The target is a helix-turn-helix domain-containing protein from Bacillales, and the binder is an antibody Fv with a heavy chain (HC) and a light chain (LC).

Target sequence: MEYTNIQKIEDVILKTLNSALNNGLVKEWLSLSEAAKYIGVSYNTFIKFRHMGLKVCEIDGIKRVSRKEIDSFLESHSF

Starting Fv: VH: EVKLVESGGGLVQPGGSLRLSCATSGFTFSDYNMAWVRQPPGKALEWLAFIDNDPKEPTTDYSASVKGRFTISRDNSQSILYLQMNTLRAEDSATYYCARISPNLGVMDYWGQGTLVTVSA VL: QVLMTQTPLSLPVSLGDQASISCRSSQSLQFLKGFIDLEWYLQKPGQSPKLLIYKASDRASGVPDRFSGSGSGTDFTLKISRVEAEDLGVYYCFQDLQTPPTFGGGTKLEIK

The predicted pose of the binder on its target:
């Protein structure tokens, strides 16, 4: 891969990250699927965390979890 | 008594389709997430697919080996789990198990007896 | 993808012996304090699999206390203190921490 192709790949990555930050992909309230990805675990393992005390908001069947709740849960269960 | 019974297996040619069913009883089906796991003859278990219990738009997940070809679905009113298998290949020959996933522990605590799928020309 | 390596592939025993089965994961299965995402399943001859152990060491309902699970990080062990005829079959370890969930290759416990 020539240097120019590597530079193009780096540029695409940086532009994608900046767009995500500017367009609000840094959101406080996540779907359960987004929460699993945020934590870095499988969806089924995320569901196990609800049994361990991770709080999920549910209104009219819509389920959301805040990044603050996730971070607090992870911090309280860290080594 | 918790019971899961798979059906719909059989002999099919490569490129064909089958729909597997998992009839359940003895528990409130709509409270449980569900999975499919297969086992080729004489070989290890392979996890295939997952579906949660959301009544409107359940979350699904698939192994790379079947993604795009297989579709997991459920009918909560009939307490039946399904696996639609399209574009079947010889390597899909296996016994297919359904399993329920406990809501508290997230483990496959009950499995069906399995249904055999044979893909051969 | 998390590779789960089981040893031995086959474990011949006499009834009453202690048996020990190993499972090694390619990544740590210990993500949080108090949580290890490692399960053991037994598939008896001609039957579907049944859950034995979850969280590396907790016995499922109805599992006799002669079964014990242990381990942390990437190395896990299932022990059977006194093998009985009903314990024969293939044992699988399983992880569900990372997608896709994966089984080990299995360990067949059989009579000498």
């Amino acid at each position: 891969m020539e240097y120019t192709n590597i530079q193009k790949i780096e540029d695409v990555i940086l532009k994608t990250l900046n767009s995500a930050l500017n367009n609000g992909l840094v959101k406080e309230w996540l779907s359960l699927s987004e929460a699993a990805k945020y934590i870095g675990v499988s969806y089924n393992t995320f569901i196990k965390f609800r049994h361990m005390g991770l709080k999920v908001c549910e209104i009219d069947g819509i389920k959301r979890v805040s990044r603050k709740e996730i971070d607090s849960f992870l911090e309280s269960h860290s080594f | 008594e918790v019971k899961l019974v798979e059906s719909g297996g059989g002999l099919v040619q490569p490129g064909g389709s089958l729909r597997l069913s998992c009839a359940t009883s003895g528990f409130t089906f709509s409270d449980y997430n569900m999975a499919w796991v297969r086992q080729p003859p004489g070989k290890a278990l392979e996890w295939l697919a997952f579906i949660d219990n959301d009544p409107k738009e359940p979350t699904t997940d698939y192994s790379a080996s079947v993604k795009g070809r297989f579709t997991i679905s459920r009918d909560n009113s009939q307490s039946i789990l399904y696996l639609q298998m399209n574009t079947l290949r010889a390597e899909d020959s296996a016994t297919y198990y359904c399993a329920r996933i406990s809501p508290n522990l997230g483990v496959m605590d009950y499995w069906g007896q399995g249904t055999l799928v044979t893909v051969s020309a | 993808q998390v590779l789960m390596t089981q040893t031995p592939l086959s474990l011949p025993v006499s009834l009453g012996d202690q048996a020990s089965i190993s499972c090694r994961s390619s990544q740590s299965l210990q993500f949080l304090k108090g949580f290890i995402d490692l399960e053991w399943y037994l598939q008896k001859p001609g039957q579907s699999p049944k859950l034995l152990i979850y969280k590396a060491s907790d016995r499922a309902s109805g599992v006799p206390d002669r079964f014990s699970g242990s381990g942390s990080g990437t190395d896990f062990t299932l022990k059977i203190s006194r093998v009985e005829a009903e314990d024969l079959g293939v044992y699988y370890c399983f992880q569900d921490l990372q997608t896709p969930p994966t089984f080990g290759g299995g360990t067949k416990l059989e009579i000498k």

The starting site centers on the target helix bearing Y43, N44 and K48, with the preceding loop and a hydrophobic patch that includes F49, F73 and L74. Numbering is sequential along each chain; antibody residues are marked HC or LC, and unmarked residues are the target's. All structures, and all verdicts on whether binding rises, falls or holds, come from computation rather than measurement.

## HC F50T

HC F50, in CDR-H2, packs against Y43 and N44. Threonine here is predicted to weaken binding. It only grazes N44, and two hydrogen bonds elsewhere disappear, suggesting that it is too short to support this part of the interface.

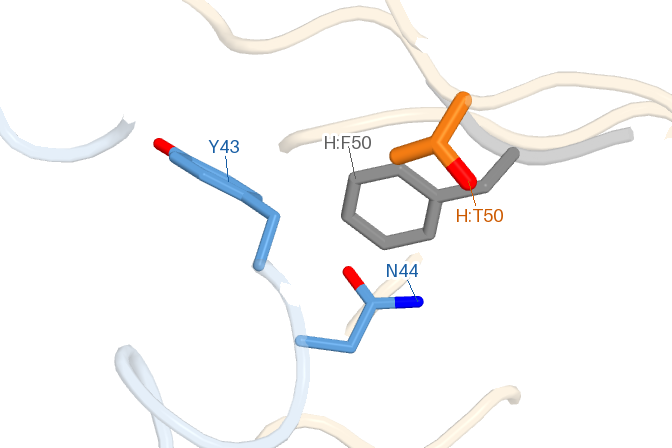
HC F50T beside Y43 and N44, with the old side chain gray, the new one orange and target residues blue. Here and below, any dashes link polar atoms that lie close in one sampled model; the text follows the consensus of the predictions, so the two can differ.

## LC D96M

LC D96, in CDR-L3, hydrogen-bonds to S42 and N44 through its side chain and to S42 and T45 through its backbone. Methionine is predicted to destabilize the complex. Its pose is too uncertain to interpret, but it could hardly replace the carboxylate's hydrogen bonds.

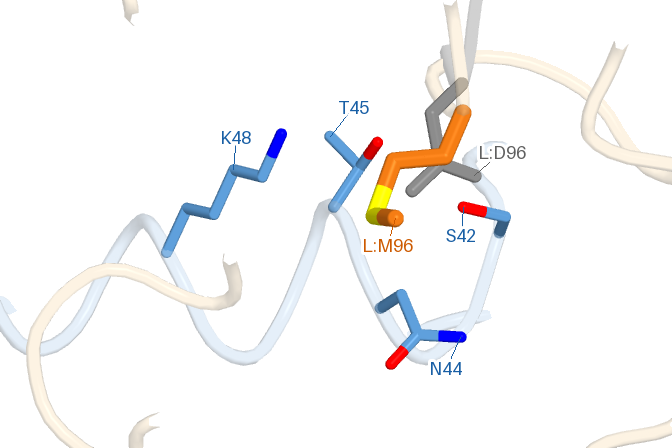
LC D96M with S42, N44, T45 and K48.

## HC F50M, HC G106V and LC Q98R

HC F50 lies against Y43 and N44, the backbone of HC G106 in CDR-H3 bonds to N44, and LC Q98 bonds to the G40 backbone. Together the changes bring a large predicted gain, and this mutant becomes the current lead. Methionine retains Y43, arginine retains G40, and valine packs on N44, I47 and K48. Filling the space beside glycine plausibly helps, though no change is tested alone.

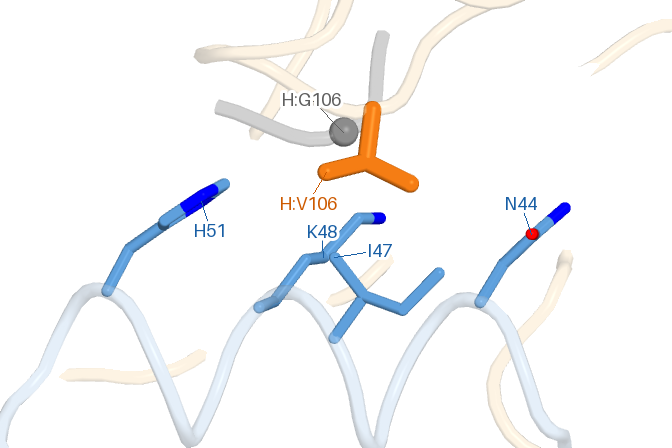
HC G106V with N44, I47, K48 and H51.

## HC T59I

HC T59, in CDR-H2, rests against Y43. With isoleucine, predicted binding is essentially unchanged, so the current lead stays. Isoleucine also touches Y43, implying that the hydroxyl is dispensable, while a salt bridge from HC D54 to K63 is lost.

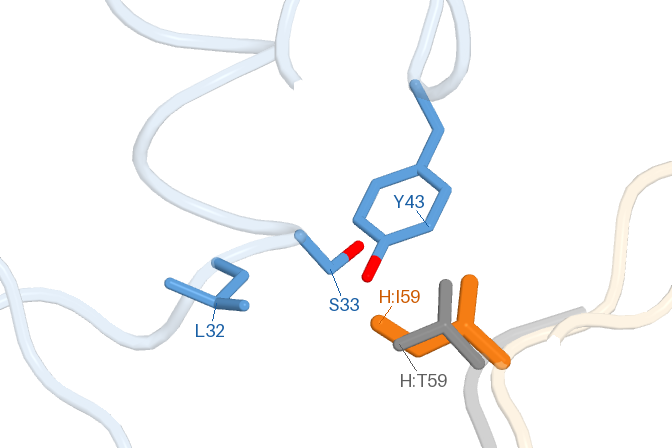
HC T59I with the target's L32, S33 and Y43.

## HC P103G, HC V106Y and LC R98H

The HC P103 backbone bonds to H51, HC V106 packs on N44, I47 and K48, and LC R98 bonds to G40. The combination is predicted to weaken binding sharply. Tyrosine reaches H51, but glycine makes no lasting contact and histidine merely brushes S42. The lost hydrogen bonds, a looser CDR-H3 or tyrosine's bulk could each contribute.

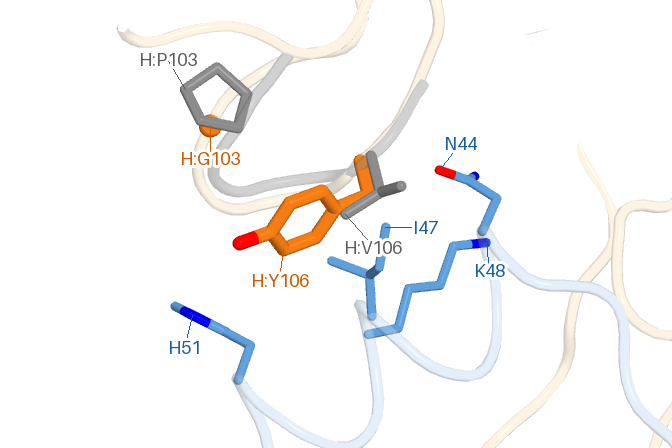
HC V106Y and HC P103G with N44, I47, K48 and H51.

## LC L97Q

LC L97, in CDR-L3, forms a backbone-to-backbone hydrogen bond with S42. Glutamine gives a predicted loss. The bond survives, so the contacts do not explain the result; leucine may help shape the loop.

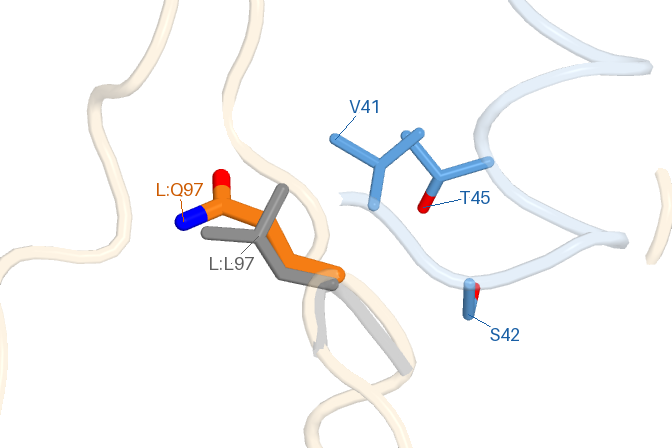
LC L97Q with V41, S42 and T45.

## LC L32N

LC L32, in CDR-L1, sits against F49, F73, L74 and H77. Asparagine is predicted to leave stability about the same, and is not retained. It trades that packing for a hydrogen bond to the H77 backbone, while LC F31 picks up L74, perhaps compensating.

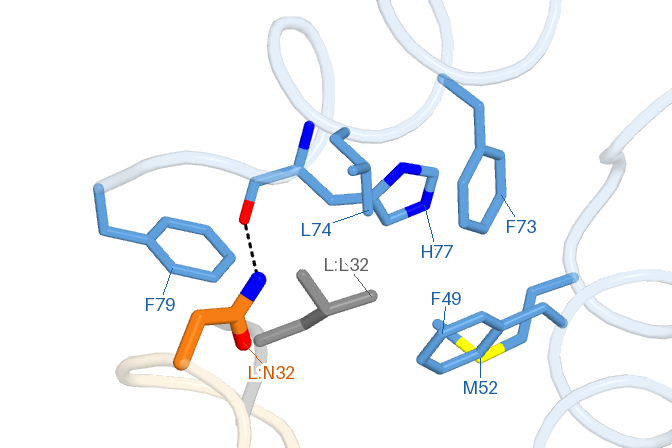
LC L32N with F49, M52, F73, L74, H77 and F79.

## HC N33H, LC F31Y and LC L32P

HC N33, in CDR-H1, skims N44 and I47; LC F31 packs on I39, V41 and F49; and LC L32 covers the hydrophobic patch. This mutant is predicted to destabilize the complex. Histidine bonds to N44, but LC D96 stops doing so, tyrosine loses F49, and proline loses F73 and L74. Thinner packing across CDR-L1 is one possible cause.

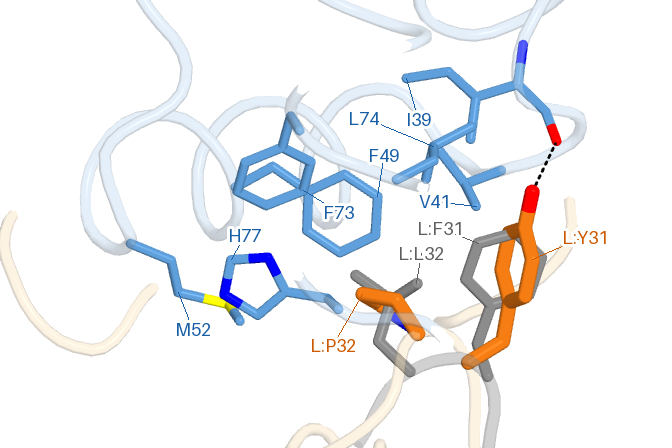
LC L32P and LC F31Y with I39, V41, F49, M52, F73, L74 and H77.

## HC M50F, HC D52T and HC V106A

HC M50 and HC D52 both touch Y43, the latter with a hydrogen bond, and HC V106 lies along the helix. Neither gain nor loss is predicted, and the current lead stands. Threonine drops the hydrogen bond and alanine loses I47, but HC K56 and HC E57 gain contacts with I62, and HC E57 pairs with R64. These effects may cancel.

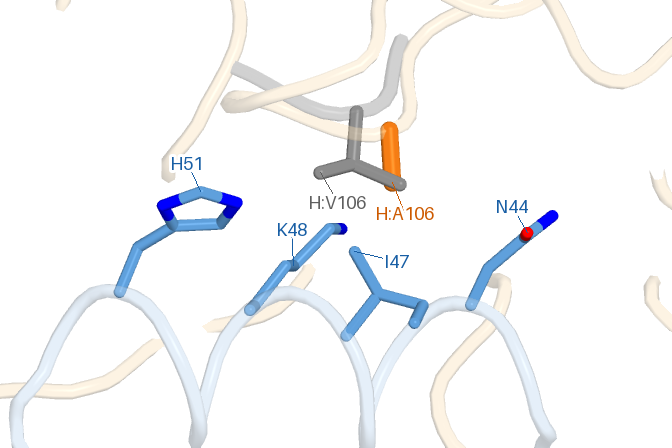
HC V106A with N44, I47, K48 and H51.

## HC K56L

HC K56, in CDR-H2, hydrogen-bonds to the D60 backbone. Leucine is predicted to preserve binding, and is not carried forward. It packs on G61 instead, apparently an even exchange.

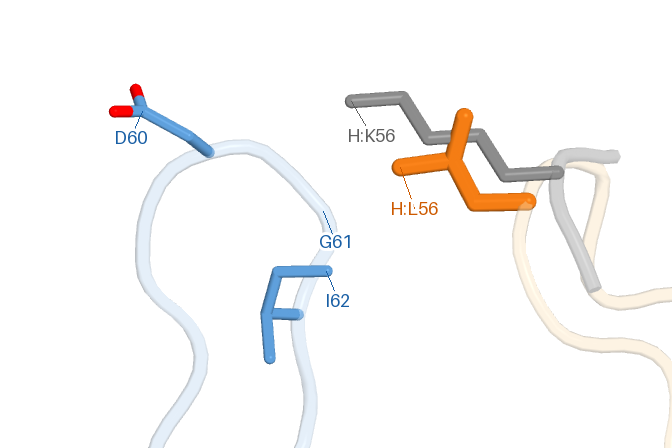
HC K56L with D60, G61 and I62.

## HC T59K, LC F35L and LC D96E

HC T59 touches Y43, LC F35 in CDR-L1 packs on T45, K48, F49 and M52, and LC D96 bonds to S42, N44 and T45. The result is a predicted loss. Lysine adds contact with S33, and glutamate forms a salt bridge with K48 but gives up the side-chain bond to S42. Leucine loses T45 and K48. The new contacts seem unable to repay those surrendered.

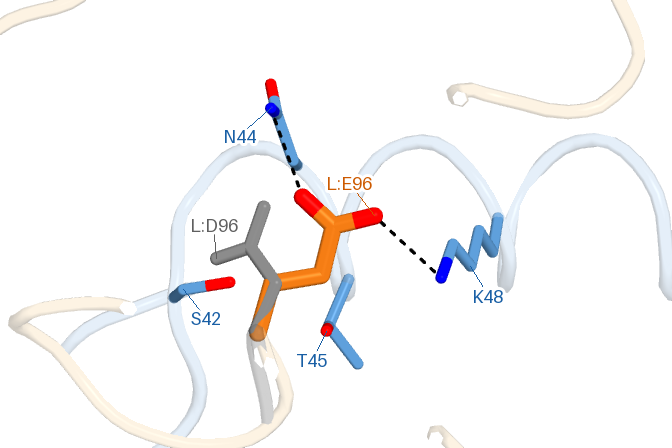
LC D96E with S42, N44, T45 and K48.

## LC L97H

LC L97 meets S42 through its backbone. Histidine is predicted to destabilize the complex severely. As with glutamine, the bond persists and the contacts offer no explanation, though both results suggest that polar replacements suit this position poorly.

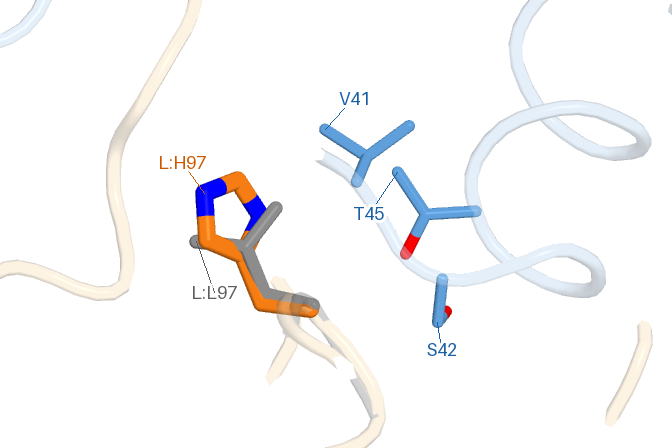
LC L97H with V41, S42 and T45, the old binder laid onto the new pose.

## LC L32I

LC L32 contacts F49, F73, L74 and H77. Predicted binding holds steady with isoleucine, and the current lead keeps leucine. The isomer exchanges L74 for M52; together with asparagine, it suggests that this position accepts more than one fit.

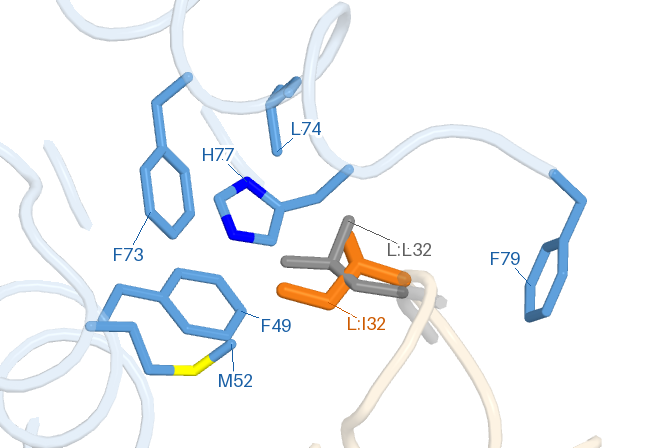
LC L32I with F49, M52, F73, L74, H77 and F79.

## HC N33F

HC N33 makes only glancing contact with N44 and I47. Phenylalanine is predicted to strengthen binding, and the mutant becomes the current lead. The ring packs on Y43 and I47, probably burying nonpolar surface that asparagine leaves uncovered, although HC D54 loses its salt bridge to K63.

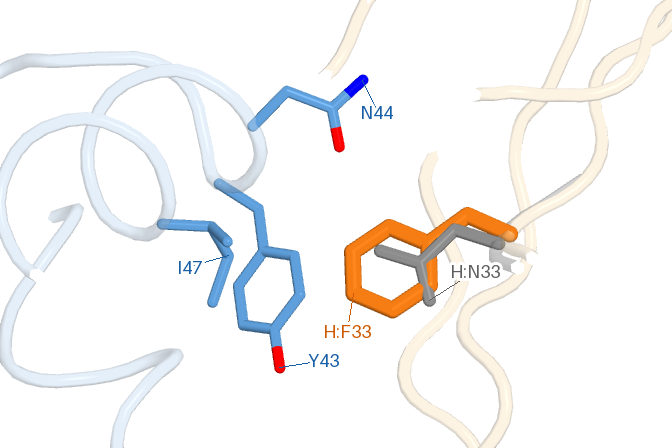
HC N33F with Y43, N44 and I47.

## HC D52N

HC D52, in CDR-H2, both packs on and hydrogen-bonds to Y43. Asparagine is predicted to stabilize the complex and joins the current lead. Both contacts remain, HC D54 regains K63, and HC K56 engages D60 and G61. A neutral amide may be cheaper to bury than a carboxylate, and may help the loop settle.

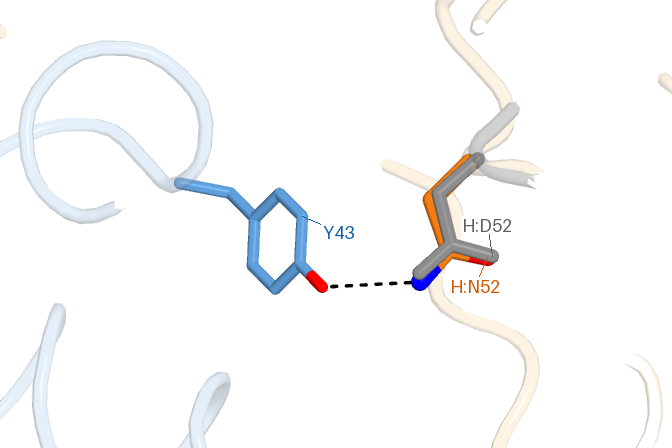
HC D52N beside Y43.

## HC N52L, HC K56R and HC T59I

HC N52 bonds to Y43, HC T59 packs on it, and HC K56 contacts D60, G61 and I62. A large predicted loss follows. Leucine cannot bond to Y43, arginine scarcely reaches D60 and G61, and HC E57 loses I62, K63 and R64. Since HC T59I alone was neutral earlier, the other two changes are likelier to be responsible.

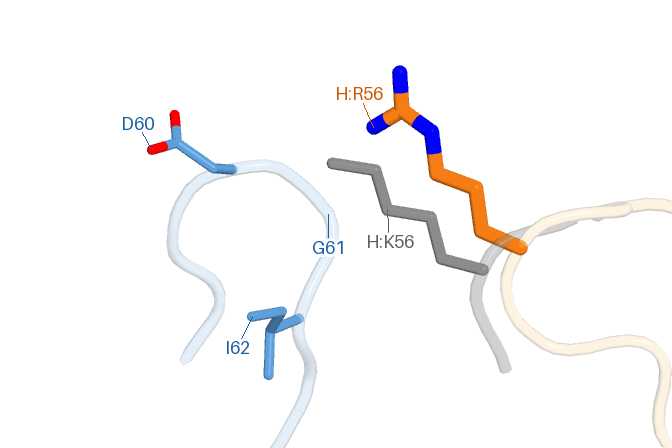
HC K56R with D60, G61 and I62.

## HC F33W, HC N104E and LC F35L

HC F33 packs on Y43 and I47, the HC N104 backbone bonds to H51, and LC F35 spans T45, K48, F49 and M52. These changes are predicted to weaken binding greatly. Tryptophan adds N44, but glutamate loses the H51 bond, leucine again loses T45, and CDR-H2 packing thins. The larger ring may displace that loop, although blame cannot be assigned to one change.

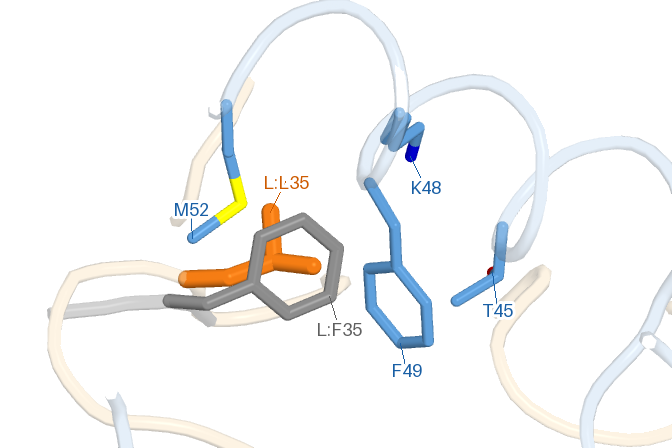
LC F35L with T45, K48, F49 and M52, the old binder laid onto the new pose.

## What the target favors

The best design overall carries HC N33F, HC F50M, HC D52N, HC G106V and LC Q98R. It is predicted to bind far more strongly than the starting Fv, and its interface is modelled with confidence.

Final Fv: VH: EVKLVESGGGLVQPGGSLRLSCATSGFTFSDYFMAWVRQPPGKALEWLAMINNDPKEPTTDYSASVKGRFTISRDNSQSILYLQMNTLRAEDSATYYCARISPNLVVMDYWGQGTLVTVSA VL: QVLMTQTPLSLPVSLGDQASISCRSSQSLQFLKGFIDLEWYLQKPGQSPKLLIYKASDRASGVPDRFSGSGSGTDFTLKISRVEAEDLGVYYCFQDLRTPPTFGGGTKLEIK

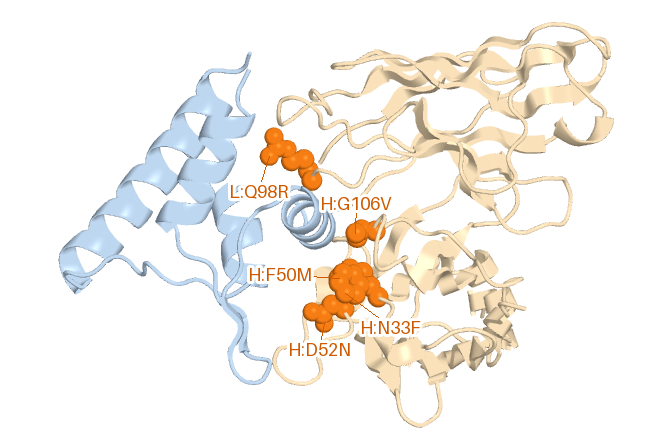
The final complex, with the target pale blue, the binder pale orange and side chains that differ from the start as orange spheres.

The predictions favor nonpolar cover for the central helix: phenylalanine at HC 33 against Y43 and I47, and a compact side chain such as valine at HC 106. Y43 also suits a neutral hydrogen-bonding partner at HC 52. Beside it, HC D54, HC K56 and HC E57 supply complementary charges and hydrogen bonds to the stretch from D60 to R64.

On the light chain, the favored design keeps aspartate at LC 96 for S42 and N44, leucine at LC 97, phenylalanines at LC 31 and LC 35 around F49, and acids at LC 37 and LC 39 for K48. LC 32, HC 56 and HC 59 tolerate some substitution but show no predicted gain from it.

The predictions disfavor threonine at HC 50, methionine at LC 96, and glutamine or histidine at LC 97. With less certainty, because the changes come in groups, they also argue against shrinking LC F35, placing very large rings at HC 33 or HC 106, and disturbing the CDR-H3 backbone bonds to H51.